Q: The target is a bacterial Sel1 repeat family protein, or possibly one domain of it: MILADYIAGEEANQRGDRQTAFQEFYAAAQKGDGRAYGKLGSMYLYGLGTKKDYHQAYIWFHMGYLTGERESERFRDAASSMMNRKEYLKAVDAAEIQRVKLNLGTEPPQQMPPKPNR

The starting design is a 125-residue nanobody: DVQLVESGGGSVQAGGSLRLSCAASGKLSPNAVHGWFRQAPGKEREGVAAGLDAFNMLYYADSVKGRFTVSLDNAENTVYLQMNSLKPEDTALYYCAANYHGINNLDDPDNYDYWGQGTQVTVSS

In silico complex, binder last:
């Protein structure tokens, strides 16, 4: 069950075991547990339990964005600002591949309050 | 350049509460990792709490779990440490710190680039 990987990641994170937390959140994210997307993105962005990797951070924050995680868009954009244009375009292509693998939609769900019309 | 300024320290009896604030001047990157550290006289500086509130990627030292809570106010560029059920062993100079470069160990002070001057917390029995 994908639930066990996420829970194990949370427990490892709480005790400061960043390498185990990364491995468990990575496994959960690969299995489509959306709760892990922003956490995995953060671990890549800051190098928590893994080497810092803005390309991977962009991908996983984008997955979080697509599931409606409010902060993931802001952190995805922060990751993109650390990349030159060639790197950014590669990350965009890789994120589309990951989106398809996870069977995610192309836009966040409309579960948040609607923005005012203009 | 970023400056960090702690406030909210003081003297309190055991069982009491204090809330520390860490205000950042200048422009903070959304990539910043924030930490709280403390140093008692004659001891090494130790990590108390650190991480990113936005994704619940928070670390707490075992000695403060359940009593201390970190939160971040992005609009005010301020990090808070709520300290409840204080004990005499919590007496220390408390520091706010920040890192912009990535970090494997949130409780290691050598990984933080920016530091406040510290605020004294004294807990009497």

How does it sit on the target?

A: All structures and effects here come from computation, not from experiment. With each chain numbered sequentially, rather than by an antibody scheme, the binder's CDR2 lays Phe55 against target Gly38, Phe61, Glu69, Glu71 and Phe75, and Met57 against target Asn13, Phe25, Lys39 and Met43. The target's Tyr46 meets all three loops: binder Asn31, Val33 and Leu52 rest against it, while the backbones of Pro30 and Ile103 hydrogen-bond to it. Binder Leu106 lies on target Leu48.

Q: What does F55Q do in CDR2?

A: Predicted affinity falls. Phe55 rests its ring among target residues that include Phe61 and Phe75, and makes a backbone hydrogen bond to Lys39. With glutamine, the binder cannot be placed reliably, so the new contacts are unknown. A flexible, polar amide is probably a poor substitute for a flat, nonpolar ring. The starting design remains the incumbent, the best so far.

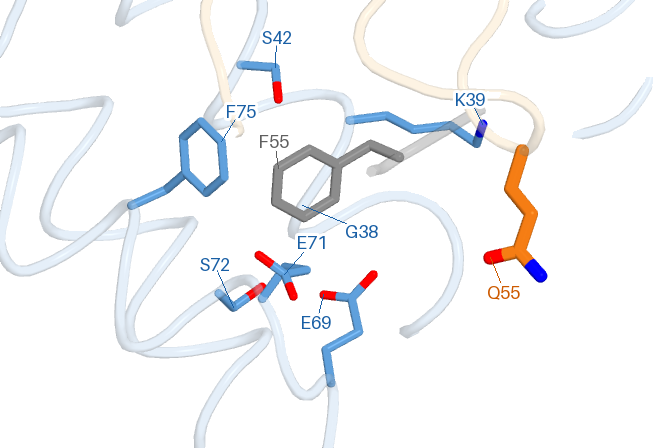
F55Q laid onto the earlier design's pose, with the old side chain gray, the new one orange and target residues, including Gly38, Glu71 and Phe75, blue. Dashes in these pictures mark polar contacts in a single prediction; the discussion ignores those that don't recur across predictions.

Q: How about N31E in CDR1?

A: It is expected to make little difference. Asn31 leans on target Tyr46, whereas the glutamate forms a salt bridge with target Arg74 and touches Phe75. Meanwhile, binder Ala54 loses its contact with Phe75. The gains and losses may cancel, and the change is not kept.

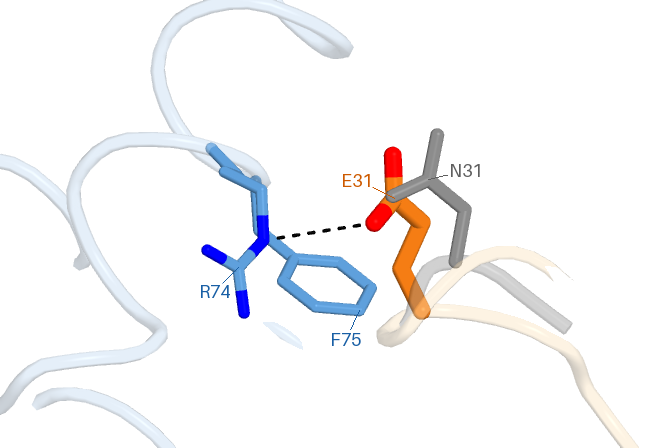
N31E beside target Arg74 and Phe75, with the old binder laid onto the new pose.

Q: What happens with I103V and L106W together in CDR3?

A: The pair is expected to hurt. In the incumbent, Ile103 shares a backbone-to-backbone hydrogen bond with target Tyr46, and Leu106 meets target Leu48. The mutant has no dependable modelled position. Tryptophan may be too bulky here, but neither change is tested alone, so the blame cannot be assigned. Both are dropped.

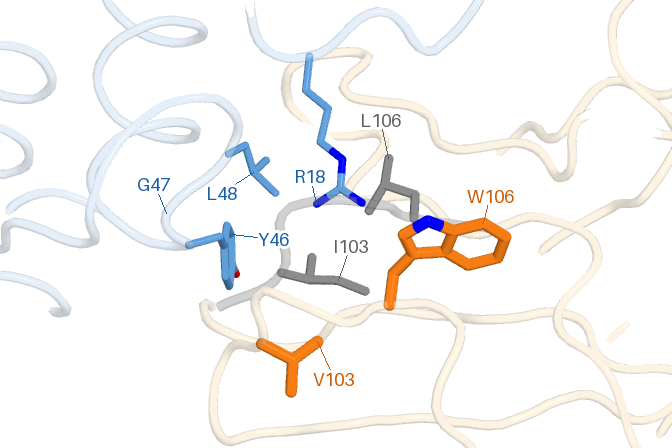
I103V and L106W with target Arg18, Tyr46, Gly47 and Leu48.

Q: And L52F with N56E, both in CDR2?

A: Predicted affinity stays about level. Phe52 keeps leucine's contact with target Tyr46 and also reaches Ser42 and Phe75. Where Asn56 only grazes the target, Glu56 makes a salt bridge with its Lys39 and a backbone hydrogen bond to its Asn13. However, the new carboxylate lies close to target Glu10, and that repulsion may offset the gains. The incumbent stands.

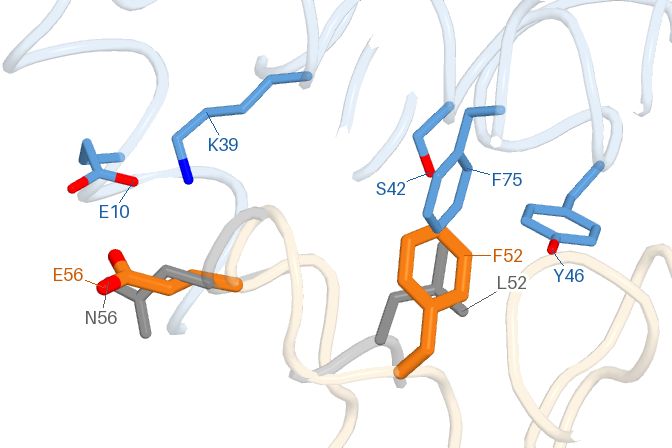
L52F and N56E among target Glu10, Lys39, Ser42, Tyr46 and Phe75.

Q: What about P30K in CDR1 combined with N56D in CDR2?

A: No real shift in affinity is predicted. Pro30 has a backbone hydrogen bond to target Tyr46 and sits against Ala78, while the lysine merely brushes Tyr46. Asp56, like the asparagine, makes only faint contact with target Asn13 and Lys39. The contacts do not explain why losing proline's interactions costs so little. Neither change goes forward.

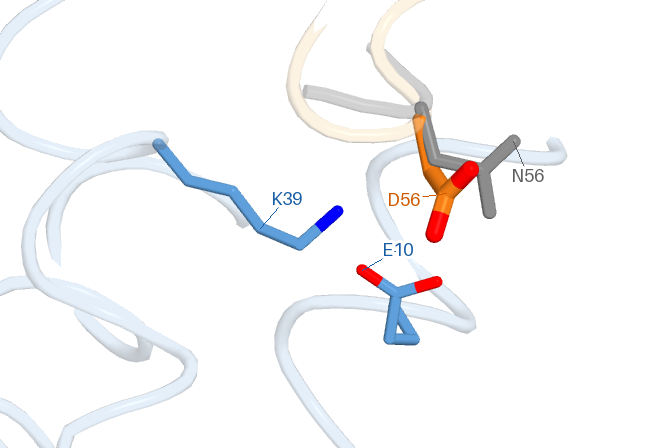
N56D near target Glu10 and Lys39.

Q: How does I103P in CDR3 fare?

A: It is expected to be roughly neutral. The backbone hydrogen bond between Ile103 and target Tyr46 disappears, and proline, which has no backbone NH to donate, finds no lasting contact. That bond therefore seems dispensable in this design. The incumbent keeps its isoleucine.

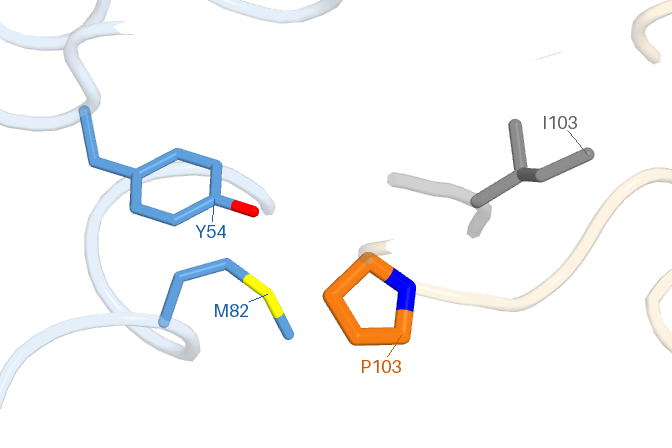
I103P with target Tyr54 and Met82, the old binder laid onto the new pose.

Q: Back in CDR2, what does F55S do?

A: This change is expected to hurt. Serine is small and polar, and presumably leaves empty much of the space that the ring fills beside target Gly38, Phe61 and Phe75. No trustworthy arrangement of the complex emerges, and Phe55 stays.

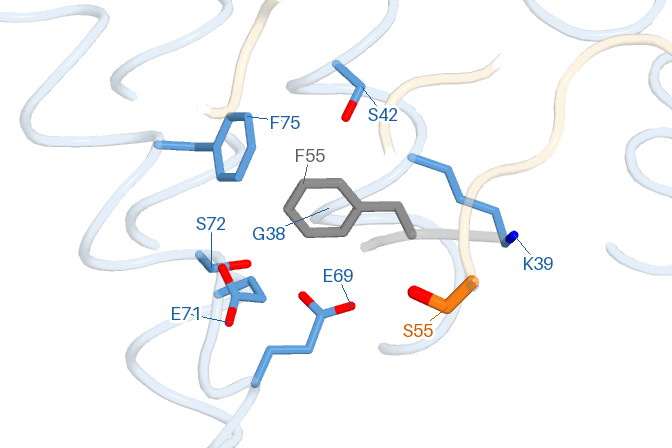
F55S laid onto the earlier design's pose, near target Gly38, Lys39, Glu71 and Phe75.

Q: And F55H?

A: Predicted affinity falls with histidine. The contacts of Phe55 give way to an uncertain placement of the binder. Histidine is flat and aromatic, but smaller and much more polar, which suggests that a ring alone does not satisfy the patch around target Phe61 and Phe75. The mutant is set aside.

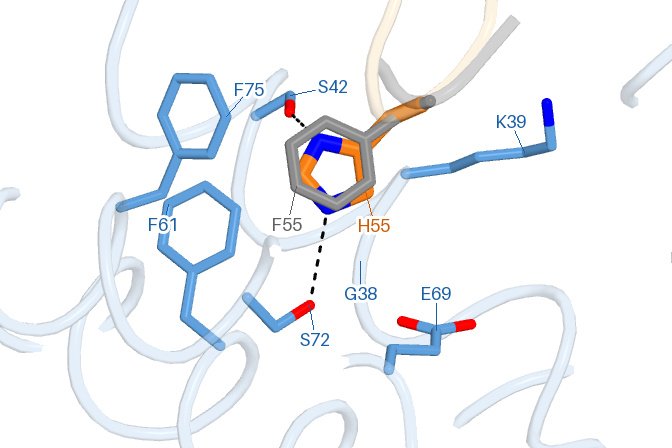
F55H amid target Gly38, Phe61, Glu69 and Phe75.

Q: What comes of L52W plus L58F in CDR2?

A: Together they leave predicted affinity about where it is. Trp52 spreads from leucine's partner, target Tyr46, onto Ser42 and Leu48. Phe58 makes a backbone hydrogen bond to target Asn13, which Leu58 hardly reaches. Among other shifts, binder Asp62 gains a salt bridge with target Arg18, and binder Val33 leaves Tyr46. The added contacts bring no clear advantage, so the incumbent is unchanged.

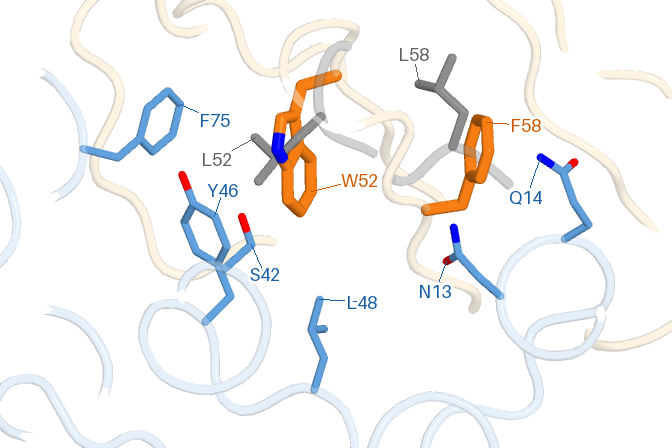
L52W and L58F with target Asn13, Gln14, Ser42, Tyr46 and Leu48.

Q: What does L52K do?

A: Predicted affinity falls. Leu52 lies against target Tyr46, while the lysine mutant cannot be positioned with confidence. Since mutants carrying phenylalanine or tryptophan here hold level, the site seems flexible about size but unsuited to a charge, which is costly to remove from water. Leucine is retained.

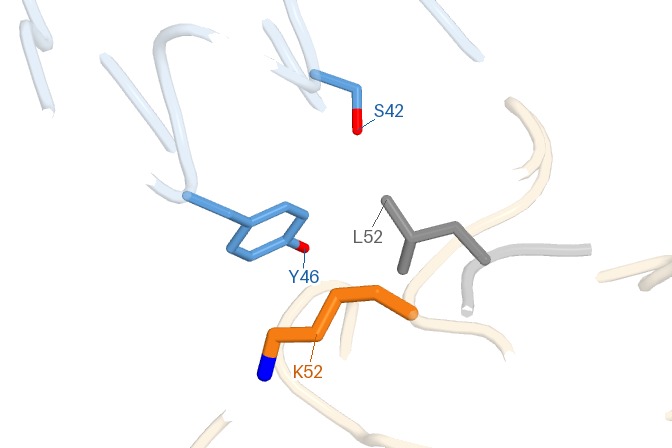
L52K next to target Ser42 and Tyr46.

Q: How about F55M?

A: Methionine is expected to hurt. No reliable fit replaces the one Phe55 has against target Phe61, Phe75 and their neighbours. Methionine is nonpolar and fairly large, so greasiness alone seems insufficient. Taken with glutamine, serine and histidine, this suggests a need for both the rigid shape and the nonpolar face of phenylalanine, which stays.

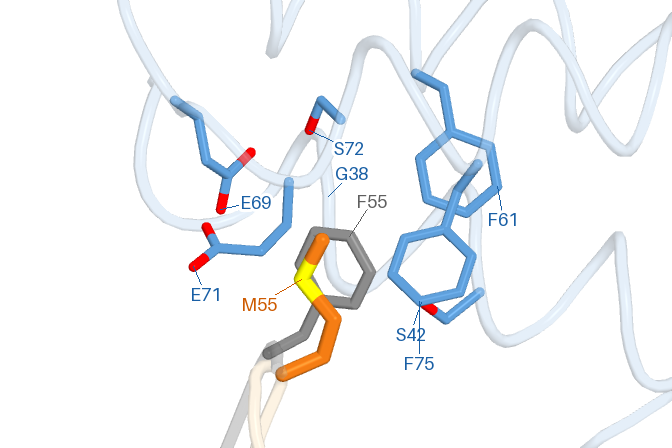
F55M surrounded by target Gly38, Phe61, Glu69, Glu71 and Phe75.

Q: What is the effect of Y59T, further along CDR2?

A: Predicted affinity is essentially unchanged. Tyr59 skims target Gly16 and Arg18, and the shorter threonine forms a hydrogen bond with Arg18. Such a bond may gain little if it only replaces bonds to water. The change is not adopted.

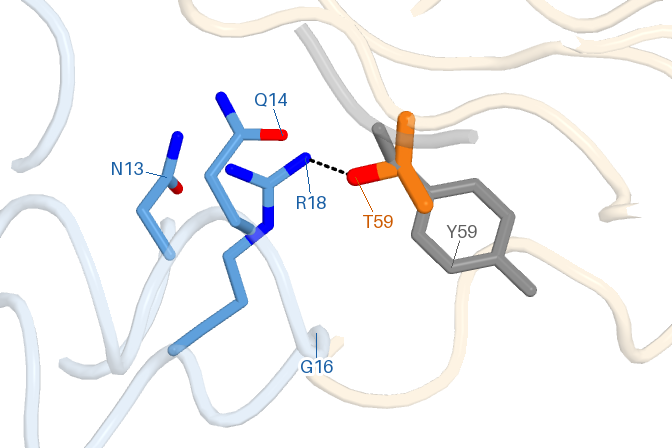
Y59T near target Asn13, Gln14, Gly16 and Arg18.

Q: And L58K, next door?

A: Predicted affinity rises. Leu58 scarcely meets target Asn13, whereas Lys58 makes a backbone hydrogen bond to it. Binder Asn56 also gains a hydrogen bond to target Glu10, and binder Ile103 settles against target Leu45. The mutant carrying Phe58 has the same backbone bond without a benefit, so that bond is unlikely to be the whole reason. Lysine may simply suit this polar stretch better. The L58K mutant becomes the incumbent.

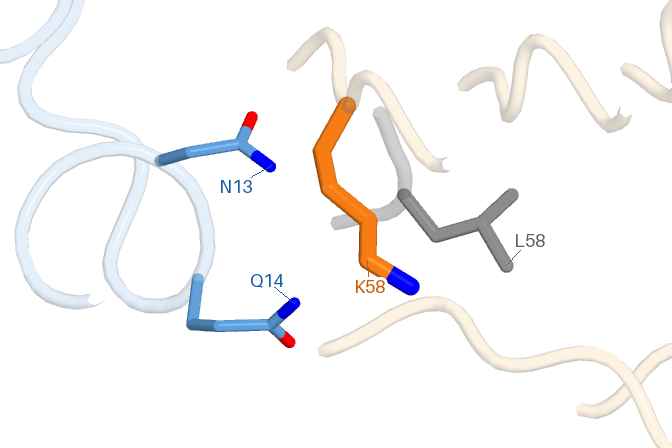
L58K beside target Asn13 and Gln14.

Q: With Lys58 in place, what does N104G in CDR3 do?

A: It is expected to help a great deal. Asparagine and glycine alike only graze target Tyr46 and Lys52. Elsewhere, binder Lys58 picks up target Gln14, and binder Ile103 lets go of target Leu45. These contacts do not account for so large an effect. Glycine can adopt backbone angles that strain other residues, so it may let the loop settle more comfortably. The incumbent now carries L58K and N104G.

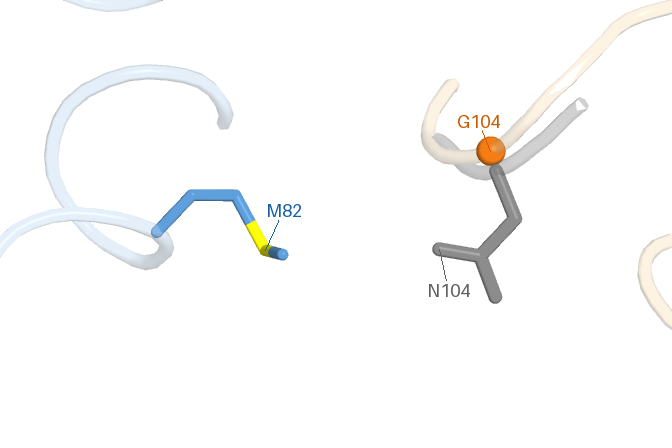
N104G with target Met82.

Q: What about adding G102A and L106M in the same loop?

A: Predicted affinity rises with this pair. Gly102 has a backbone hydrogen bond to target Tyr46, while alanine instead rests on target Phe75, a natural partner for a methyl group. Met106 touches target Tyr46 and Leu48, just as the incumbent's leucine does. Binder Val33 also gains contact with Tyr46, and the Gly104 backbone bonds to target Lys52. A snugger nonpolar fit is plausible, though neither change can be credited alone. Both join the incumbent.

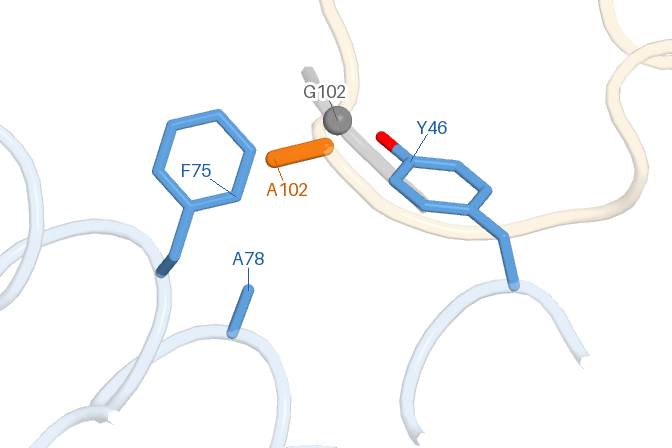
G102A near target Tyr46, Phe75 and Ala78.

Q: How does P30V in CDR1 compare with that design?

A: It is expected neither to help nor to hurt. In this incumbent Pro30 lies against target Glu71, and valine does the same. One compact nonpolar side chain apparently serves as well as the other, and proline stays.

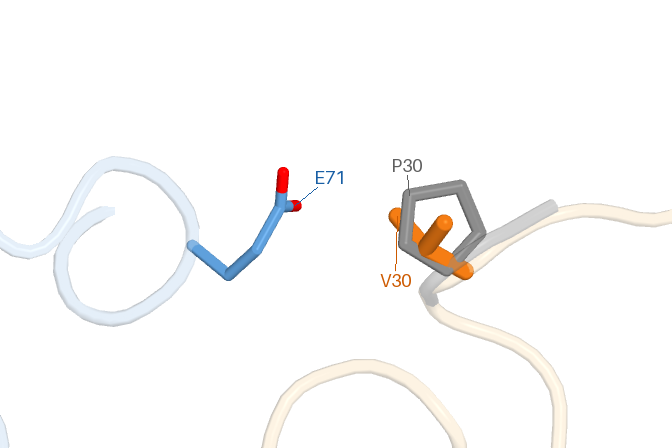
P30V beside target Glu71.

Q: And P30S?

A: Predicted affinity holds steady. Serine trades proline's packing against target Glu71 for a hydrogen bond to it, and binder Leu52 gains contact with target Tyr46. Together with the lysine and valine mutants, this suggests that position 30 is tolerant. The change is not carried forward.

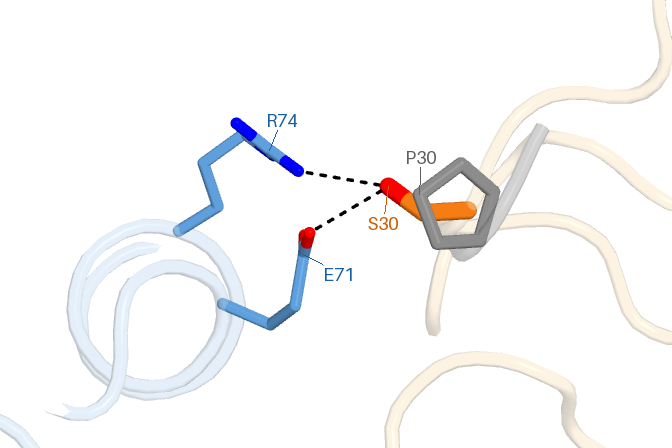
P30S with target Glu71 and Arg74.

Q: Which design is best overall?

A: It is the incumbent carrying L58K, G102A, N104G and L106M. Its predicted affinity is far above that of the start, and its interface is modelled with confidence.

Its sequence is: DVQLVESGGGSVQAGGSLRLSCAASGKLSPNAVHGWFRQAPGKEREGVAAGLDAFNMKYYADSVKGRFTVSLDNAENTVYLQMNSLKPEDTALYYCAANYHAIGNMDDPDNYDYWGQGTQVTVSS

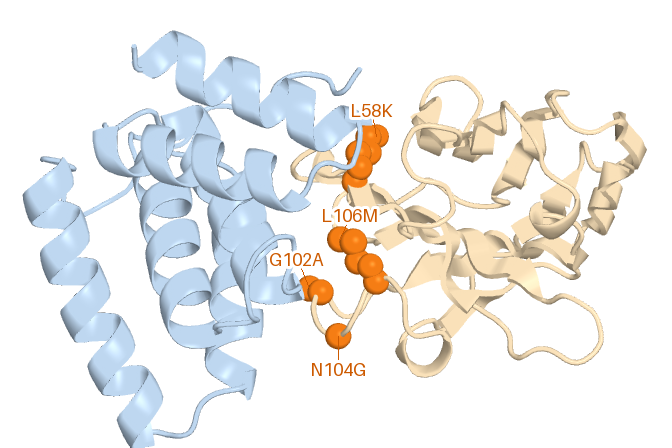
The whole final complex, with the target pale blue, the binder pale orange and the side chains that differ from the start as orange spheres.

Q: So what does this target want from a binder?

A: The predictions favor an interface built around CDR2. Binder Phe55 fills the patch at target Gly38, Phe61 and Phe75, and every replacement tried is expected to hurt. Binder Met57, never varied, lies against target Phe25 and Met43. Position 52 appears to need a nonpolar side chain, with latitude in size, while lysine is favored at 58, beside target Asn13 and Gln14.

In CDR3, the predictions favor glycine at 104 most strongly, along with the pairing of a small alanine at 102, against target Phe75, and a flexible methionine at 106, against target Tyr46 and Leu48. Binder Ile103 then rests on target Ala78 and Met82.

They argue against polar or non-aromatic substitutes for Phe55, lysine at 52, and Val103 combined with Trp106. They also give little reason to chase extra salt bridges or hydrogen bonds through changes at binder positions 30, 31, 56 or 59, where mutants gain such bonds without a rise in predicted affinity.